User: What surface does this minibinder cover on its target, a low molecular weight phosphatase family protein from Coraliomargarita sinensis?

Target: MNDSPGILFLCTANYYRSRFAELYFNHLADLEGLAVRADSAGLEMAKWRSYNPGDLSVHTVTALAELGVALDEPYRAPRQFDPDRSRGQRLIALSQSEHRPMVQRLFPDVLDQVEFWGVEDVEFEHPETAVKLMKESIERCIEDYK

Starting binder: SEEEEKEEAEELLKSFIEQLKELLEDENSSVKEVEDVIFSFQRNVDKIENDELLDEFFSLLKKLSEKFGDPPILYYFI

Computed backbone of the complex, before any changes:
Amino acid sequence: MNDSPGILFLCTANYYRSRFAELYFNHLADLEGLAVRADSAGLEMAKWRSYNPGDLSVHTVTALAELGVALDEPYRAPRQFDPDRSRGQRLIALSQSEHRPMVQRLFPDVLDQVEFWGVEDVEFEHPETAVKLMKESIERCIEDYK
Amino acid sequence: SEEEEKEEAEELLKSFIEQLKELLEDENSSVKEVEDVIFSFQRNVDKIENDELLDEFFSLLKKLSEKFGDPPILYYFI
């Protein structure tokens, strides 16, 4: 039973995928009247920051708008994952094939604490499929808090 | 080994840069062909430490995104 801690969604750069997961989860939590909240961070945000224009992927904004989620500007900047600041949070990395090696290399002490989704990444590498899989996974995840 | 994986990833990136240059200049290329190259590299991107190669790769992605329209789907893998 772990209803106090929030969720921290992890991807590589905290620019697109984990931001979608955070914002969509929080939208659903609001609709269901739940107190639980998600945040997000990137496993290697600092390495990739200069390659990602602006603070939030236009693809995240577009995908959320299609789901009826309105976002308030300005968007926050991507954040680097810091295990010391995330103690007690439920850690969810969105892609096991992609993110498990990163966690093992960069943050081995928390590897056993990280939950990995998307073990079927090979089937869902296309961007449209990735959004669909994330949406379905988040919808399943929120059932744990109802 | 980790050293061998980094060397293989860098060699693979150089090959993909050449493929992307060819696709950029090919009037008949499709976004699907570009996506296939990018997804083939996706699992190795974290192993690249060569900033000059990364800059060249992402510069090509930007040009390909402009060629095939906005929003560029080529940012999804990061």

Model: The site is a patch of loops and helices mixing aromatic, polar and charged side chains, though the starting binder has no reliable placement there. All structures and binding effects here are computed predictions, not laboratory measurements.

User: How does the binder fare with F39K+Y76S, in its second helix and tail loop? Neither old residue has a known partner yet.

Model: This candidate underperforms the start in silico. It too lacks a reliable placement, so contacts cannot explain the result.

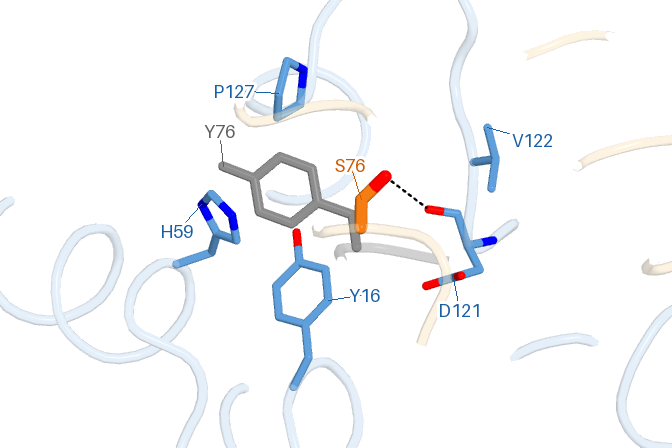
Y76S near target Y16, H59 and P127, with the old side chain gray, the new one orange and target residues blue. Here and below, any dashes link polar atoms that lie close in one sampled model; a bond that most other predictions lack is treated as absent in the text.

User: And P72A+Y75H, at two tail positions also without established partners?

Model: It outperforms the start in silico and becomes the parent sequence. The binder now docks convincingly, with the A72 backbone hydrogen-bonding to target H59. Binder H75 nestles against target Y15, P53, S57 and V58, hydrogen-bonding with all but P53. Histidine's compact, polar ring plausibly suits this niche, and losing proline frees a backbone NH, but the changes share the credit.

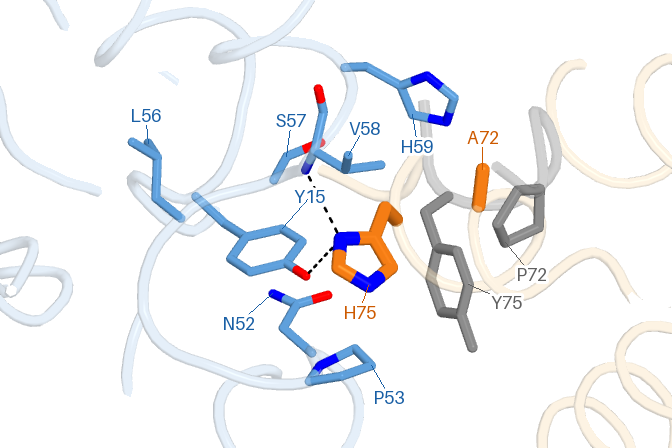
P72A+Y75H beside target Y15, P53, S57, V58 and H59.

User: What about Q42Y+F58A? Binder Q42, in the second helix, grazes target R17 and E98, while F58, in the third, rests on target W48 and Y51.

Model: In silico it underperforms by a wide margin, and the docking becomes uncertain. Alanine cannot cover two aromatic rings as phenylalanine does, which may be the cause, though the bulkier Y42 could contribute.

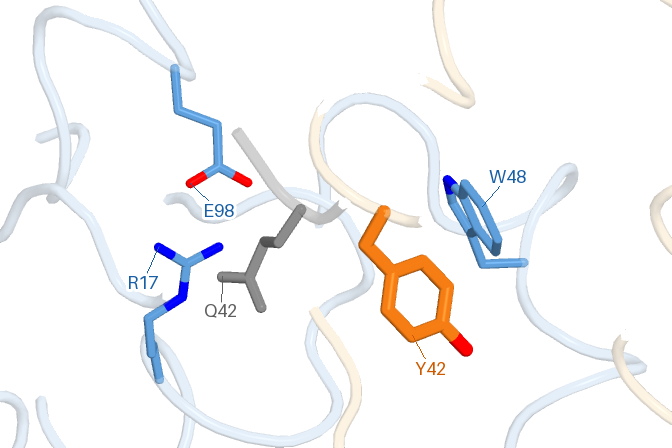
Q42Y with target R17, W48 and E98.

User: D51L+H75R? Binder D51, in the third helix, brushes target Y51, and H75 fills the niche by target Y15.

Model: This candidate underperforms badly in silico, with no dependable binding mode. Long, charged arginine probably cannot reproduce histidine's close fit, although leucine's part is unresolved.

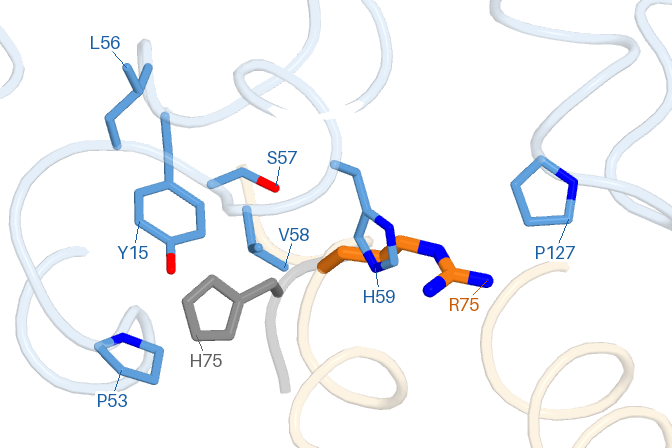
H75R laid onto the parent's pose, near target Y15, P53, S57 and V58.

User: How about F39Y+A72I? Binder F39 lies against target P127, and A72 has its backbone bond to target H59.

Model: The pair underperforms in silico. Y39 still meets P127, while I72 leans on H59 without the hydrogen bond. A branched side chain may shift the tail's backbone out of register.

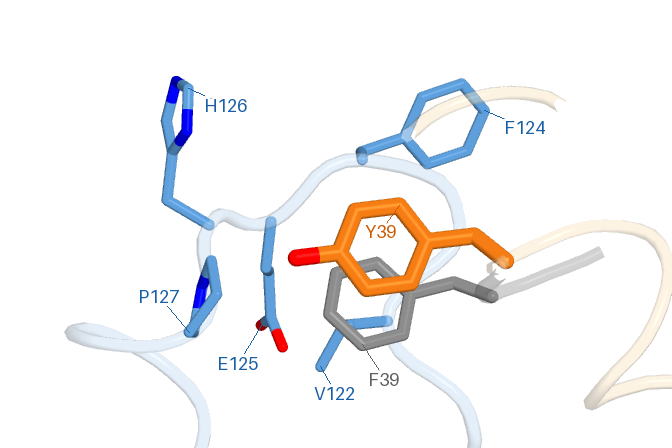
F39Y beside target F124, H126 and P127.

User: What of I48P+L54A? The backbone of binder loop residue I48 hydrogen-bonds to target K47, and L54, in the third helix, touches target W48.

Model: It underperforms heavily in silico and loses its defined placement. Proline restricts the backbone and alanine removes nonpolar cover from the tryptophan, so either could be responsible.

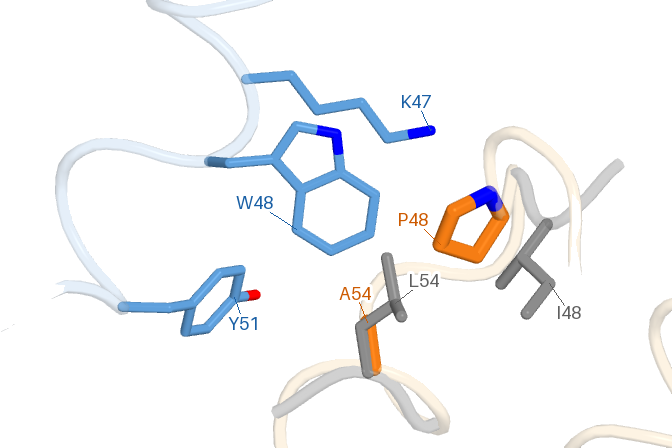
I48P+L54A laid onto the parent's pose, with target K47, W48 and Y51.

User: And Q42W+F58Y, where binder Q42 skims target R17 and E98, and F58 covers target W48 and Y51?

Model: In silico, this one underperforms. W42 only grazes target T12 and E98. Y58 stays against Y51 and hydrogen-bonds to its backbone, but leaves W48, apparently a poor trade.

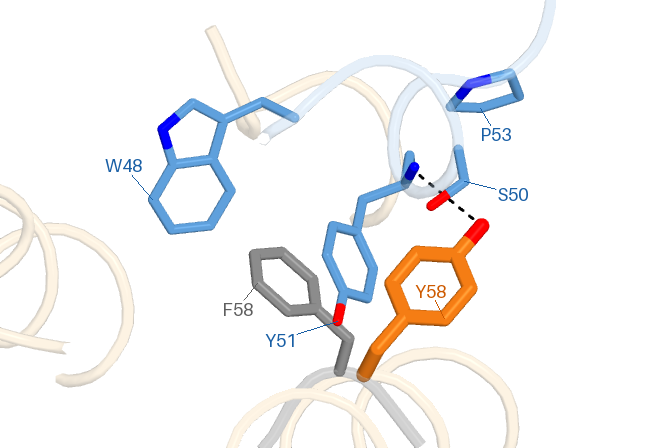
F58Y with target W48 and Y51.

User: S40F+A72L? Binder S40, in the second helix, has no lasting partner, and A72 bonds through its backbone to target H59.

Model: The candidate falls far behind, underperforming in silico with no trustworthy docking. Leucine, like isoleucine, may be too large at 72, but the added ring at 40 could also interfere.

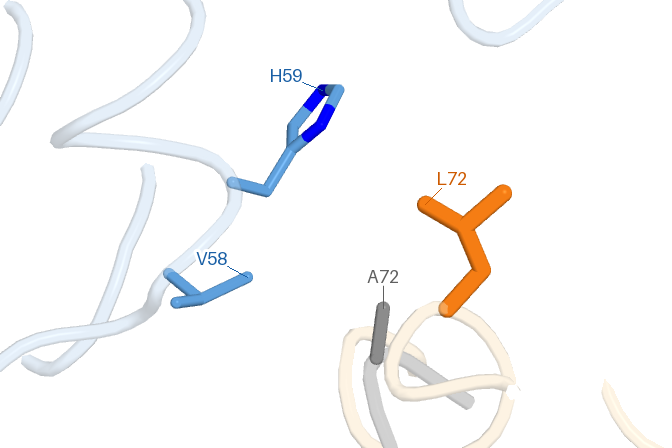
A72L beside target V58 and H59.

User: What happens with S40V+D55M? Binder S40 makes no regular contact, while D55, in the third helix, hydrogen-bonds to target Y51.

Model: It underperforms sharply in silico, and its placement is unreliable. Methionine is a poor substitute for a carboxylate as a partner for tyrosine's hydroxyl, a likely cost, though valine may matter too.

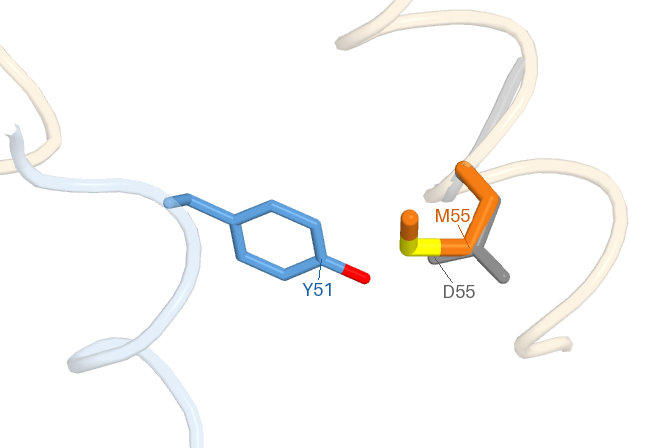
D55M laid onto the parent's pose, next to target Y51.

User: Consider E35R+D46E. Binder E35, in the second helix, has no stable contact. Loop residue D46 touches target M102 and forms a salt bridge with target R105, but sits near the like-charged target E44.

Model: This underperforms in silico and no longer docks clearly. Glutamate keeps the charge, so perhaps its longer reach misplaces it, or the charge reversal at 35 is responsible.

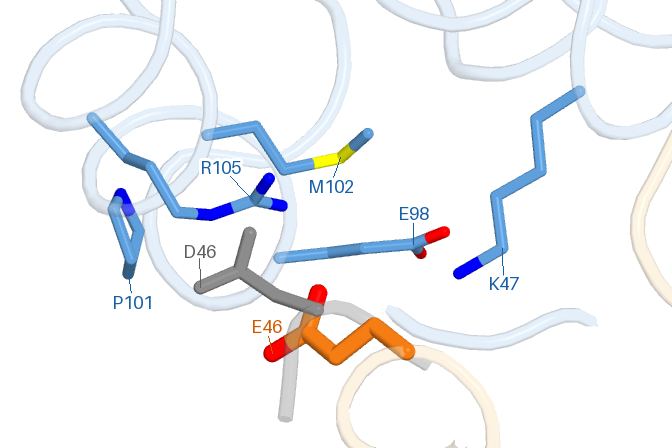
D46E near target E98, M102 and R105.

User: And E35D+F41M? Binder E35 is unpartnered, and F41, in the same helix, sits against target W48.

Model: The result underperforms in silico. D35 just reaches target H126, while M41 has no persistent contact. Losing a ring against the tryptophan is the likelier cost.

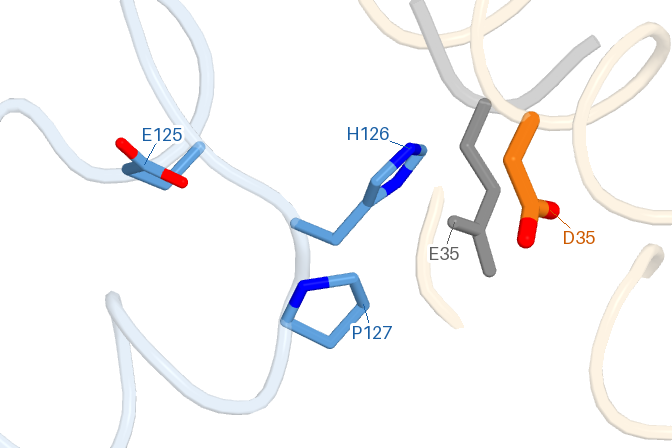
E35D near target E125, H126 and P127.

User: What about F77G+I78P, at the tail's tip? Binder F77 skims target Y15 and N52, and I78 contacts target T12, A13 and W48.

Model: It outperforms by a wide margin in silico and becomes the parent sequence. P78 sits against T12 and W48, and its backbone hydrogen-bonds with target R17 and the T12 backbone. G77 lightly touches target Y15, Y16 and N52, and binder Y76 now rests on Y16. Flexible glycine followed by rigid proline may let the tip settle with its backbone presented to the target.

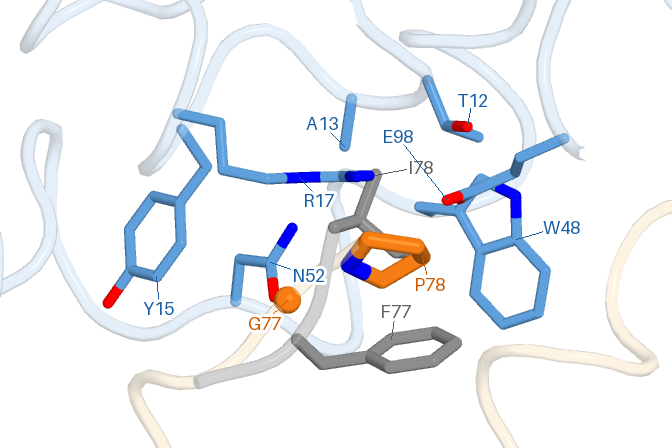
F77G+I78P among target T12, Y15, R17, W48 and N52.

User: K32H+R43F, both in the second helix? Binder K32 has no regular partner, and R43 lies along target F124.

Model: This pair underperforms in silico. H32 grazes target H126, while F43 leaves F124 and only brushes target E120. Arginine's long, flat-ended side chain may reach that ring more easily.

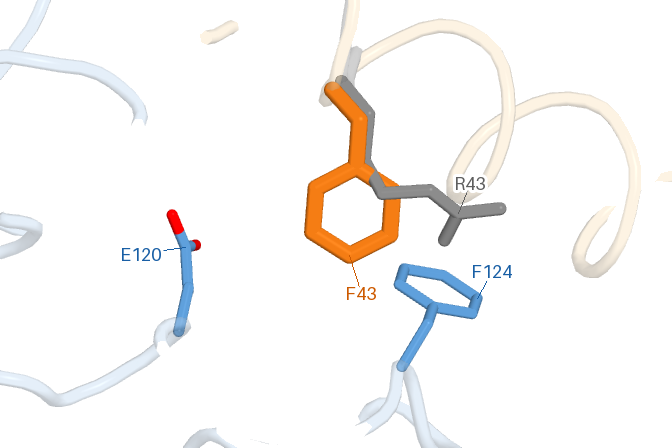
R43F with target E120 and F124.

User: How does F58I+G77K do? Binder F58 covers target W48 and Y51, and G77 lightly meets target Y15, Y16 and N52.

Model: In silico it underperforms severely, without a credible placement. Isoleucine lacks the ring's broad face, and lysine may disturb the tail's turn, but their effects cannot be separated.

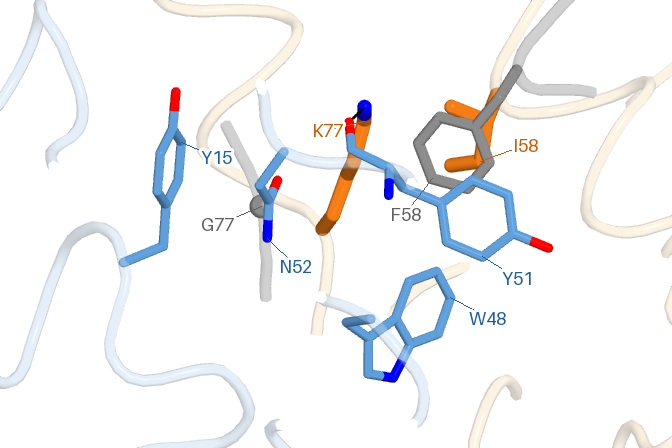
F58I+G77K near target Y15, W48, Y51 and N52.

User: And D46Q+K47Y, in the loop after the second helix? Binder D46 touches target M102 and pairs with target R105, close to target E44. Binder K47 has no steady partner.

Model: The candidate outperforms in silico and is carried forward as the parent sequence. Q46 lies against target E98 and M102, hydrogen-bonds to the backbone of target S97, and bonds to R105 through its own backbone. Y47 rests on target P101. Removing a negative charge near glutamates and laying a ring on proline together seem to outweigh the lost salt bridge.

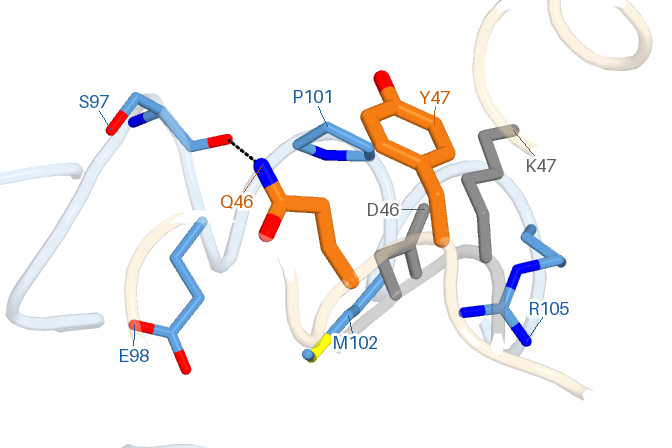
D46Q+K47Y with target S97, E98, P101, M102 and R105.

User: What of Y47F+F58L, with binder Y47 on target P101 and F58 on target W48 and Y51?

Model: It underperforms greatly in silico. F47 keeps P101, but L58 touches only Y51, and binder L54 loses its own contact with Y51. The loosened aromatic cluster is the likelier cause, though the missing hydroxyl at 47 may count.

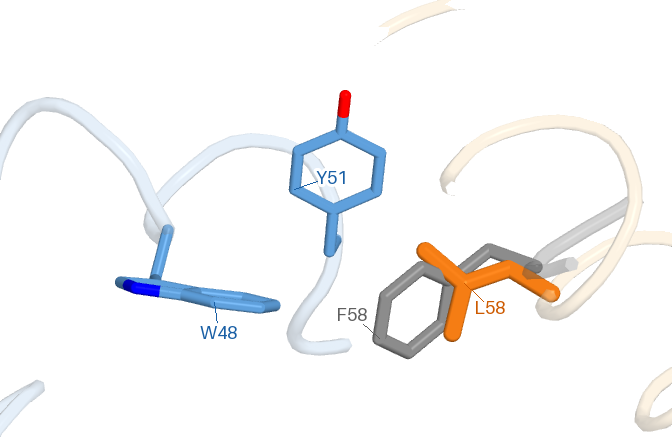
F58L beside target W48 and Y51.

User: F58Y+G77P? Binder F58 spans target W48 and Y51, and G77 brushes target Y15, Y16 and N52.

Model: This combination underperforms in silico. Y58 retains both rings here and P77 presses against Y15 and Y16, yet binder Q46 loses target E98. Proline may stiffen the tail unhelpfully, but the contacts give no clear explanation.

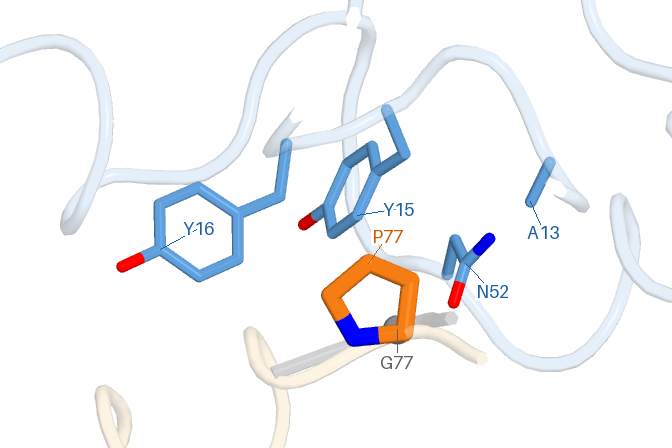
G77P with target A13, Y15, Y16 and N52.

User: And F58M+G77F, replacing the same binder ring on target W48 and Y51 and the same glycine by target Y15, Y16 and N52?

Model: In silico, the candidate underperforms. M58 still touches both rings, while F77 meets W48 instead of glycine's neighbours. Methionine may fit less snugly, or the tail may need glycine's freedom.

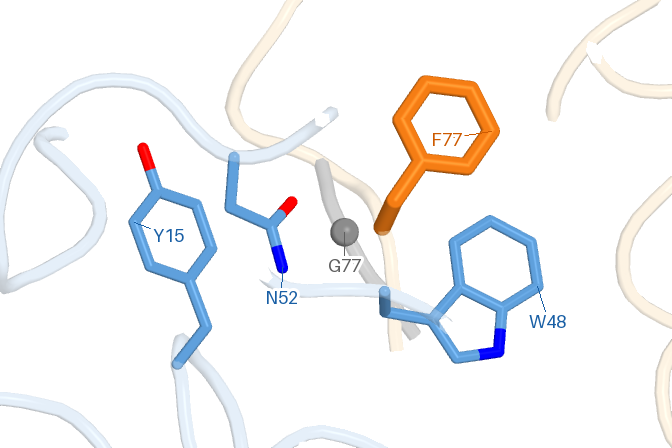
G77F near target Y15, W48 and N52.

User: Which design comes out best overall?

Model: The one carrying D46Q+K47Y+P72A+Y75H+F77G+I78P, which far outperforms the start in silico and has a confidently predicted interface.

Its sequence: SEEEEKEEAEELLKSFIEQLKELLEDENSSVKEVEDVIFSFQRNVQYIENDELLDEFFSLLKKLSEKFGDPAILHYGP

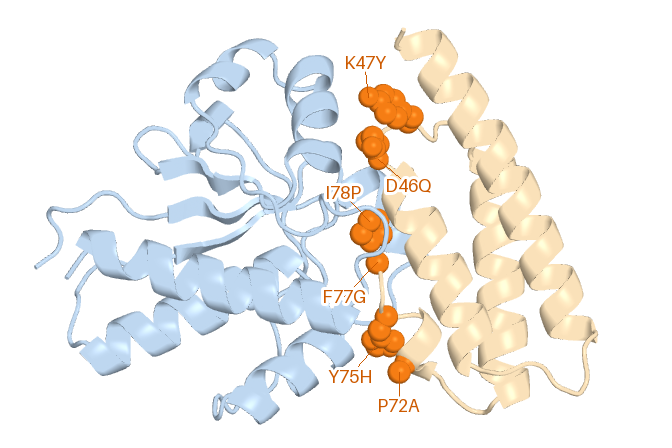
The whole final complex, with the target pale blue, the binder pale orange and side chains that differ from the start as orange spheres.

User: So what does this target want from a binder?

Model: The predictions favor nonpolar cover for target W48 and Y51 from binder F41, V45, L54 and F58, with D55 hydrogen-bonding to Y51. In the tail they favor small A72 by target H59, compact, polar H75 by target Y15 and S57, aromatic Y76 on target Y16, and a glycine-proline tip offering its backbone to target T12 and R17.

Elsewhere, they favor neutral, polar Q46 by target E98 and M102, a ring at binder 47 on target P101, and an I48 backbone free to bond with target K47. Binder F39 and R43 lie against target P127 and F124 respectively.

They argue against replacing F58 or G77, enlarging A72, putting arginine at 75 or trimming the cover on target W48. Because the changes come in pairs, each preference for a single position remains an inference.